The starting design was a 93-residue minibinder that laid its second helix across the strands and neighbouring loops of its target, a plasmid stabilization protein from Methanomicrobiales. Every structure and outcome described here came from computation, not from measurement at the bench.

Target sequence: MTYTLFWTRRSEKDLAKLSADQADRIVTKIESIADDPHRTAEPCEGYPWYHQRVGKYRAVLTIDDTDLKIWVLKVGLRKNVYDR

Starting binder sequence: MTEKELVEKAKAILKEVFKRNGIELKAELKKELLASGRIFRSLDVPGIPIELAGDPKRQDRSGKIVFLFFIWQNFGDLFTKEDAKRLFSIANQ

In silico complex, binder last:
Amino acid sequence: MTYTLFWTRRSEKDLAKLSADQADRIVTKIESIADDPHRTAEPCEGYPWYHQRVGKYRAVLTIDDTDLKIWVLKVGLRKNVYDR
Amino acid sequence: MTEKELVEKAKAILKEVFKRNGIELKAELKKELLASGRIFRSLDVPGIPIELAGDPKRQDRSGKIVFLFFIWQNFGDLFTKEDAKRLFSIANQ
Repeated sequence: MTYTLFWTRRSEKDLAKLSADQADRIVTKIESIADDPHRTAEPCEGYPWYHQRVGKYRAVLTIDDTDLKIWVLKVGLRKNVYDR
Repeated sequence: MTEKELVEKAKAILKEVFKRNGIELKAELKKELLASGRIFRSLDVPGIPIELAGDPKRQDRSGKIVFLFFIWQNFGDLFTKEDAKRLFSIANQ
């Protein structure tokens, strides 16, 4: 069962700031988890979203099990993901 | 939950947060909040990417969370953790 991926304008801008290789690694990783995102994505305690690590980066994402949708909300360095 | 209801619930929480922090709303932001139907588009939440997300009037839980996330992202420095929990609980209604 495969989730459909969506990328917000913010997450697309975040990827555009990275090198092509880094952006490709992040996109490839997120696509690779779309069959079972709960296996590796870690819930953010107290918030309705998850983190997926990709090297030194983290993607903040939602997982909607009802409609099988994942929204990548933003991408950033591990310590800066909650900074705007 | 309708789009209007979602916006009204989010505005109520923002009003409490602003009042508690003694923050005067900027006229432009207040105008957008009062317009209600346009604020989610002006925050770039429902329209990005529009062709993948479909109609910006969608009310599924993930669409509600995307909308609420960008409200929180714009004002999150004013939110306590409890305020954030209250905001995102709207997605469960």

Along that helix, the binder's Ile65, Val66, Phe69, Phe70 and Trp72 formed a hydrophobic face. Phe88, from the third helix, joined them against the target's Tyr47, Pro48 and Trp49. Salt bridges flanked this patch, linking binder Asp60 to target Lys69 and binder Asp77 to target Arg84. All mutations were made in the binder, and each variant was compared with the working design, meaning the best so far.

The first variant combined Phe70Tyr, Asp77Glu and Ala84Tyr, and was predicted to bind more weakly. Phe70 had rested against the target's Thr8 and Arg10, while Ala84 had only grazed target Tyr47. An added hydroxyl, a longer acid and a bulky new ring may have crowded these sites, but the variant could not be placed reliably enough to tell.

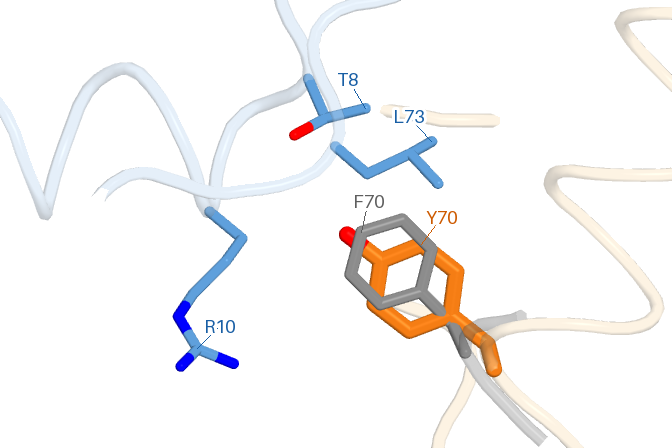
Phe70Tyr beside target Thr8, Arg10 and Leu73, with the old side chain gray, the new one orange and target residues blue. Here and below, any dashes link polar atoms that lie close in one sampled model; some don't hold up in repeat predictions, and the text doesn't count them.

Ile65Tyr, Gln73Ile and Asp77Trp also weakened predicted binding. Ile65 had sat against target Pro48 and Thr62, and both Gln73 and Asp77 had engaged target Arg84. The new arrangement was uncertain, though tryptophan has no charge with which to preserve the aspartate's salt bridge.

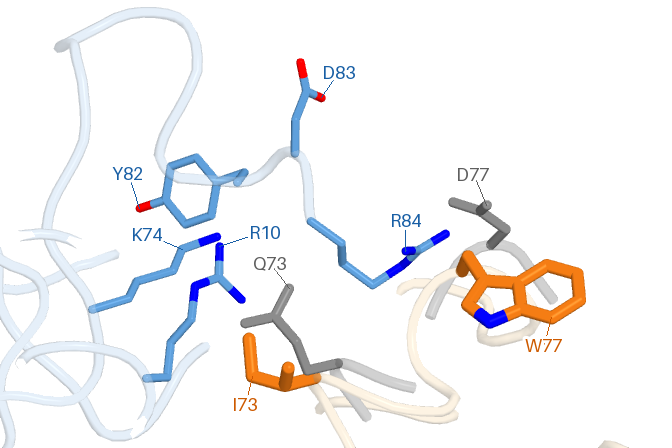
Gln73Ile and Asp77Trp, laid onto the earlier design's pose, near target Lys74, Tyr82 and Arg84.

With Arg58Lys, Asp60Glu and Phe69Ser, the binder was predicted to bind more weakly. Phe69 had nestled among the target's Trp49, Leu73 and Lys74, a space that small, polar serine would struggle to fill. The other mutations preserved charge, so the missing ring was the natural suspect, although no dependable pose confirmed it.

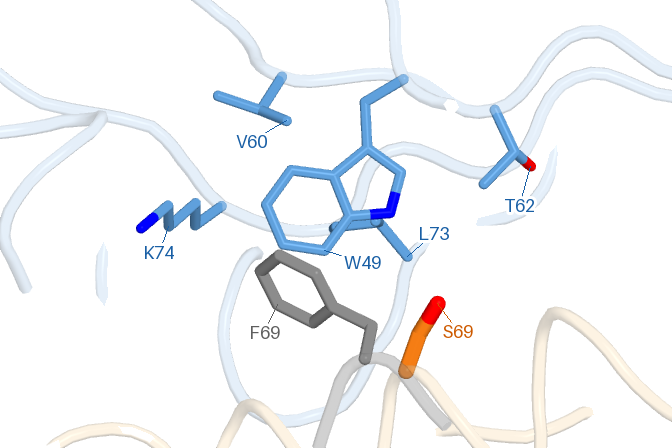
Phe69Ser among target Trp49, Val60, Leu73 and Lys74.

A variant carrying Ile48Trp, Val66Met and Phe88Ile lost predicted affinity. Ile48 had made no lasting contact, but Val66 had touched target Trp71 and Phe88 had covered the target loop from Tyr47 to Trp49. Isoleucine may cover that ring-rich surface less well than a flat aromatic side chain. The new contacts remained unresolved.

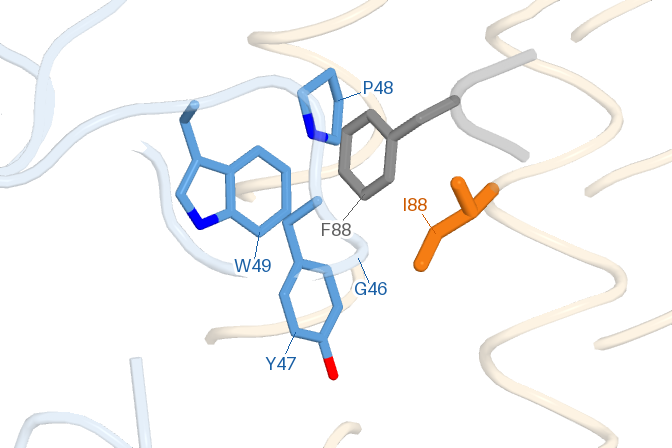
Phe88Ile beside target Tyr47, Pro48 and Trp49.

Ser62Lys, Ile65Tyr and Phe69Met together gave weaker predicted binding. Ser62 had hydrogen-bonded to target Asp64. Lysine might seem a good partner for an acid, but it may have been too long here, and its companion mutations reshaped the hydrophobic face. Without a trustworthy pose, both explanations were guesses.

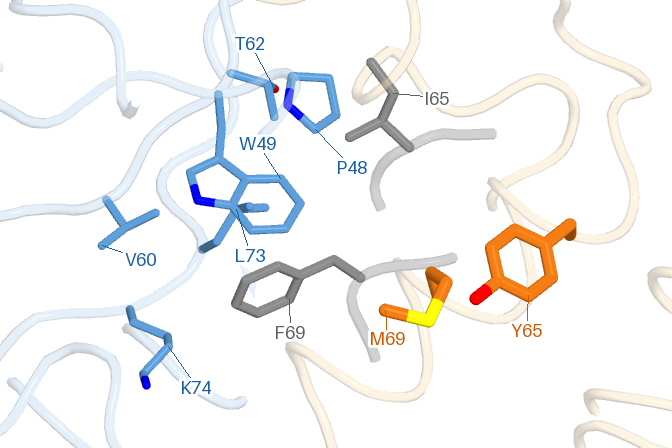
Phe69Met and Ile65Tyr near target Pro48, Trp49, Thr62 and Leu73.

Next came Ala53Gly, Asp60Leu and Arg61Lys, a combination predicted to bind more weakly. Glycine removed the methyl group that had met target Trp71, and leucine removed the charge paired with target Lys69. Arg61 had been peripheral. Either loss could have mattered, but where this variant sat was unclear.

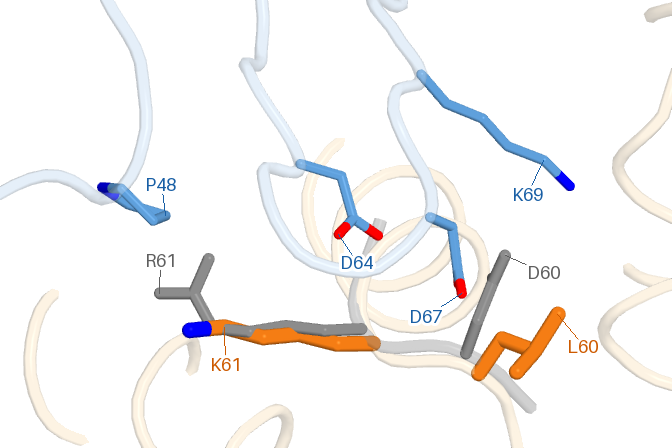
Asp60Leu and Arg61Lys near target Pro48, Asp64, Asp67 and Lys69.

Predicted binding weakened with Ile48Val, Gln73Glu and Phe88Leu. Gln73 had formed a backbone hydrogen bond with target Arg84, and glutamate put a new charge at that position. Leucine kept position 88 hydrophobic but gave up the ring facing the target's Tyr47 and Trp49. No reliable structure emerged to distinguish these effects.

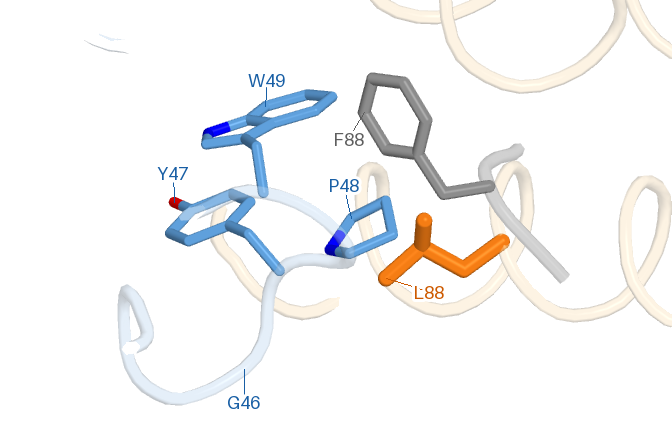
Phe88Leu next to the target loop from Gly46 to Trp49.

The variant with Ile48Phe, Ser62Lys and Gln73Trp was likewise predicted to bind more weakly. Every mutation added bulk, and the small serine beside target Asp64 was again lost. Crowding at the polar edges of the interface was plausible, though the pose was too uncertain to show it.

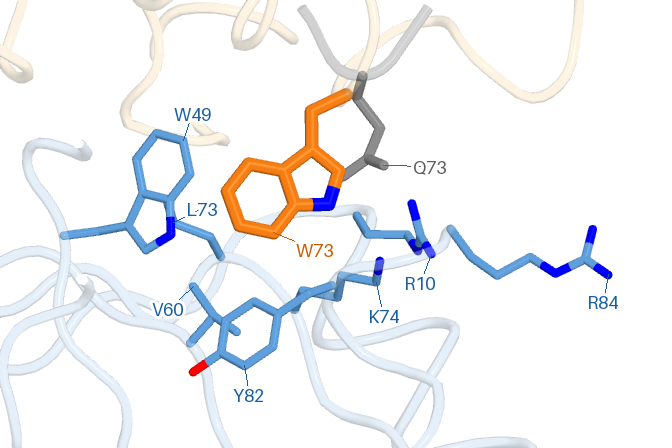
Gln73Trp among target residues including Trp49, Lys74, Tyr82 and Arg84.

Asp44Glu, Ile65Glu and Gln73Glu lowered predicted affinity. Asp44 had no regular partner on the target, whereas Ile65 had lain against target Pro48 and Thr62. Burying a charge there would probably be costly, since glutamate must shed water to do so. The variant yielded no clear placement against which to check this.

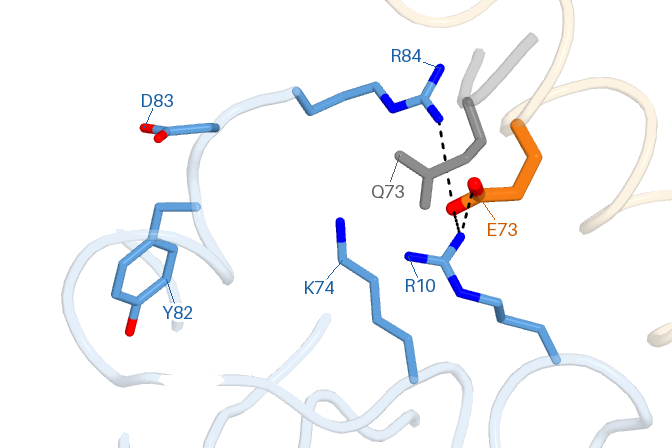
Gln73Glu near target Arg10, Lys74, Asp83 and Arg84.

Combining Arg58Ile, Asp60Glu and Ala84Trp produced a binder expected to bind more weakly. Arg58 and Ala84 had only brushed the target, at Trp71 and Tyr47 respectively. Glutamate retained a negative charge at a position close to target Asp64 and Asp67, and tryptophan needed far more room than alanine. The geometry, and so the cause, stayed uncertain.

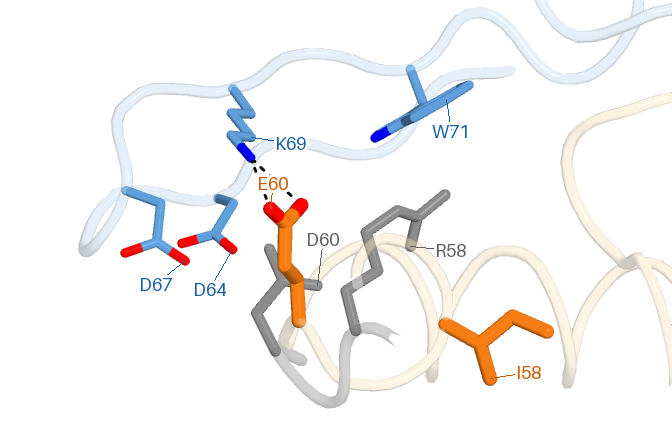
Asp60Glu and Arg58Ile near target Asp64, Asp67, Lys69 and Trp71.

Ile65Lys, Trp72Tyr and Phe88Leu led to weaker predicted binding, leaving the starting sequence as the working design. All the original residues had leaned on the target loop from Tyr47 to Trp49, with Trp72 meeting its aromatic side chains. A charge and smaller side chains probably eroded that packing, though no firm pose was available.

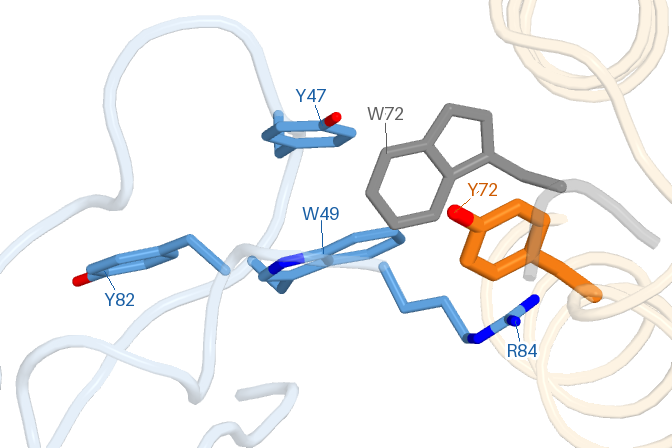
Trp72Tyr beside target Tyr47, Trp49, Tyr82 and Arg84.

A variant carrying Arg58Asn, Gln59Met and Phe79Met was predicted to bind far more tightly, and became the working design. All three positions lay in binder loops. Arg58 had skimmed target Trp71, the other two had no sustained contact, and none of the replacements gained one. The binder did shift on the target, so an indirect effect through loop shape was possible, but the local contacts did not explain the gain.

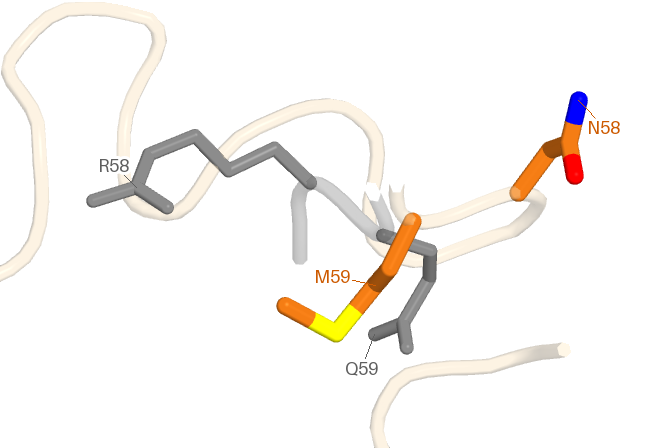
Arg58Asn and Gln59Met, with the old binder laid onto the new pose and no target residue near enough to draw.

Adding Glu24Lys, Ile48Val and Asp60Ser made predicted binding much weaker. Lys24 stayed out of the interface, Val48 reached target Phe6, and Ser60 gave up both the salt bridge to target Lys69 and the like-charge encounter with target Asp64 and Asp67. The pose moved, separating binder Val66, Phe69 and Phe70 from target Leu73, Val60 and Thr8, respectively. That loosening of the central helix may have outweighed any local benefit.

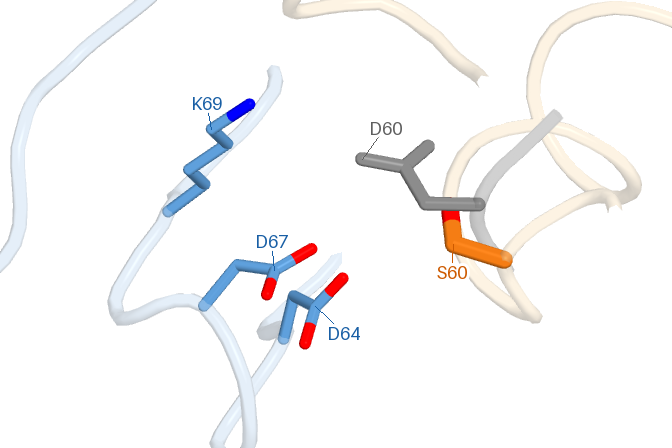
Asp60Ser beside target Asp64, Asp67 and Lys69.

With Val66Asn, Phe69Tyr and Phe70Met, the binder was predicted to bind far more weakly. Tyr69 kept the same partners as phenylalanine. Polar Asn66, however, held on to target Leu73 while losing Trp71, and Met70 let go of target Thr8 and Arg10. The contacts pointed toward positions 66 and 70, although a cost for burying tyrosine's hydroxyl could not be excluded.

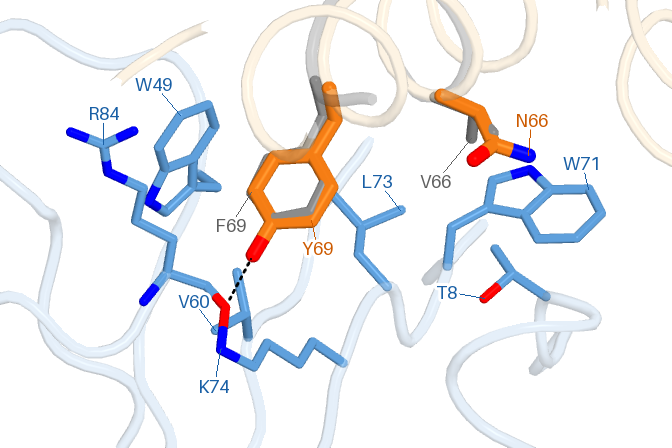
Phe69Tyr and Val66Asn among target Trp49, Val60, Trp71 and Leu73.

Arg61Tyr, Phe69Leu and Phe88Val sharply reduced predicted affinity. Arg61 had been marginal, but Phe69 had filled the site formed by target Trp49, Val60, Leu73 and Lys74, and Phe88 had covered the adjoining loop. The variant had no convincing pose. Both phenylalanines gave way to smaller hydrophobic residues, suggesting that size and shape mattered as well as greasiness.

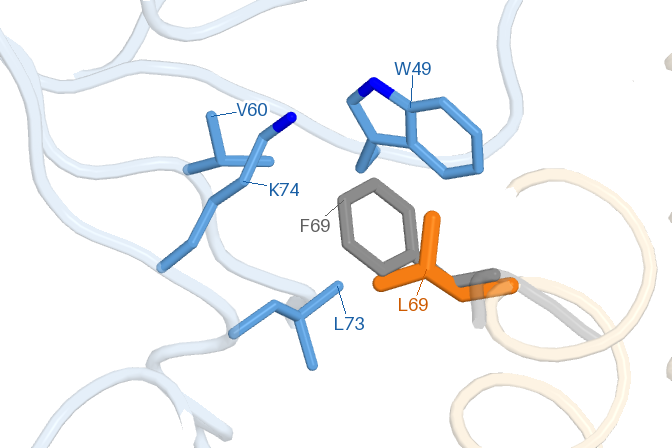
Phe69Leu amid target Trp49, Val60, Leu73 and Lys74.

With Pro46Asn, Asp60Ser and Ser89Ala, the binder was predicted to bind much more tightly, and all three mutations joined the working design. Positions 46 and 89 had no persistent target contact before or after. Ser60 lost the salt bridge to target Lys69 but put a neutral group beside target Asp64 and Asp67, plausibly easing repulsion. Meanwhile, the binder's strands engaged a target helix: Glu32 formed a salt bridge with target Arg9, Phe40 settled against the same arginine, and Arg38 paired with target Glu12. Asp60Ser had also appeared in a variant that fared far worse, so the credit belonged to the combination.

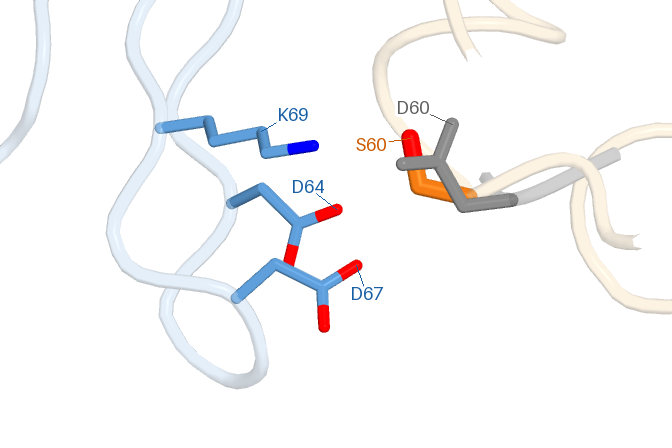
Asp60Ser with the target's Asp64, Asp67 and Lys69.

Glu32Gln, Phe40Tyr and Asp77Tyr left predicted binding about the same and were not kept. The salt bridges to target Arg9 and Arg84 disappeared. However, Tyr77 lay against Arg84, Tyr40 maintained the contact with Arg9, and binder Leu34 joined it there. Arginine offers a broad surface as well as a charge, so packing may have compensated for the lost ion pairs.

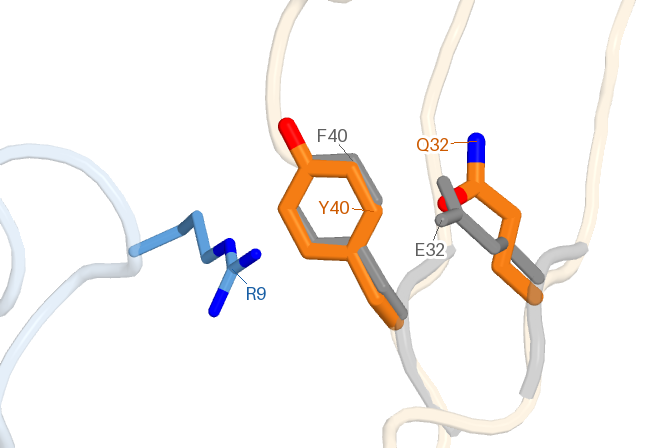
Phe40Tyr and Glu32Gln beside target Arg9.

The combination of Val66Met, Phe69Ile and Asn74Asp was predicted to bind far more weakly. Met66 kept valine's partners, and Asp74 exchanged a backbone hydrogen bond with target Arg84 for a salt bridge to target Arg10. Ile69 still met the target's Trp49 and Leu73 but no longer reached Val60, Lys74 or Tyr82. Binder Ile65, Gln73 and Phe88 also lost their respective contacts with target Thr62, Lys74 and Tyr47. A new salt bridge apparently could not make up for a less well filled centre.

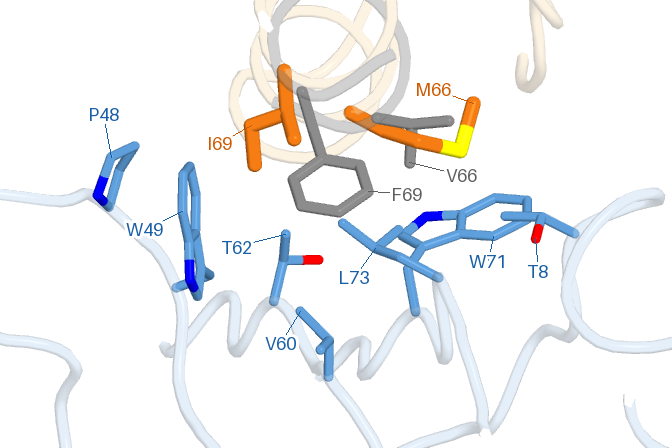
Phe69Ile and Val66Met among target Thr8, Trp49, Val60, Trp71 and Leu73.

Glu32Ile, Ala53Leu and Ser60Asp weakened predicted binding. Ile32 lost the salt bridge to target Arg9, while Leu53 stayed against target Trp71. Asp60 regained target Lys69, along with its uneasy closeness to target Asp64 and Asp67. Binder Ser62 lost its packing and backbone hydrogen bond with Asp64, and binder Glu51 came away from target Thr8. Renewed repulsion and the missing Arg9 pairing could both have contributed.

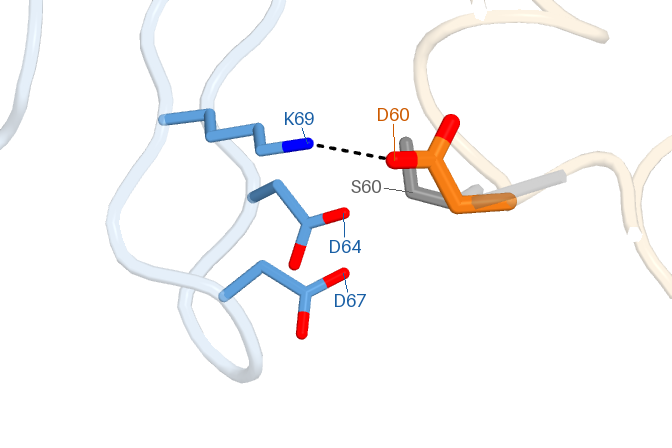
Ser60Asp near target Asp64, Asp67 and Lys69.

The best design overall therefore carried Pro46Asn, Arg58Asn, Gln59Met, Asp60Ser, Phe79Met and Ser89Ala. It was predicted to bind far more tightly than the starting design, with a confidently modelled interface.

Final binder sequence: MTEKELVEKAKAILKEVFKRNGIELKAELKKELLASGRIFRSLDVNGIPIELAGDPKNMSRSGKIVFLFFIWQNFGDLMTKEDAKRLFAIANQ

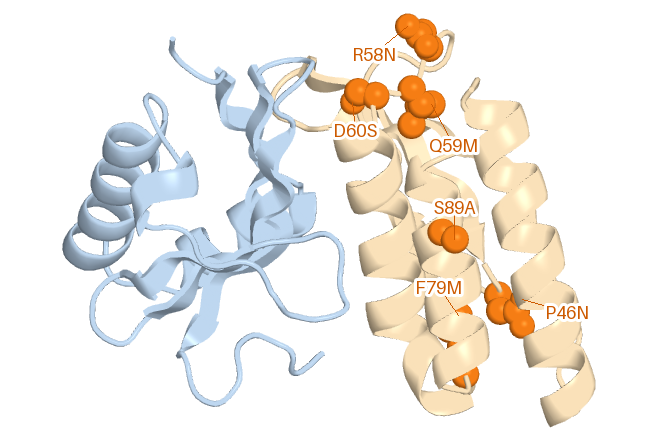
The whole final complex, with the target pale blue, the binder pale orange and side chains that differ from the start shown as orange spheres.

For this target, the predictions favored an intact hydrophobic face built around aromatic rings. Binder Phe69 sat at its centre, among target Trp49, Val60, Leu73, Lys74 and Tyr82. Phe70 covered target Thr8, Arg10, Leu73 and Lys74, while Trp72 and Phe88 held the target loop bearing Tyr47 and Trp49. Compact nonpolar residues completed the surface, with Ile65 against target Pro48 and Thr62, and Ala53 and Val66 against target Trp71.

Around that centre, the favored design offered complementary polar groups: Ser62 for target Asp64, Gln73 for target Lys74 and the Tyr82 backbone, and Asn74 and Asp77 for target Arg84. From the binder's strands, Glu32, Phe40 and Glu51 gathered around target Arg9, and Arg38 met target Glu12. Packing appeared able to stand in for charge pairing at target Arg9 and Arg84. A small neutral residue at binder position 60 suited the nearby target acids, though only in some company.

The predictions disfavored variants that shrank the central rings, put charge or bulk at position 65, or replaced Ser62 with lysine. Because mutations always came in groups, those lessons remained inferences about individual residues. The predicted gains came from variants that left the hydrophobic face alone and changed the loops and periphery around it.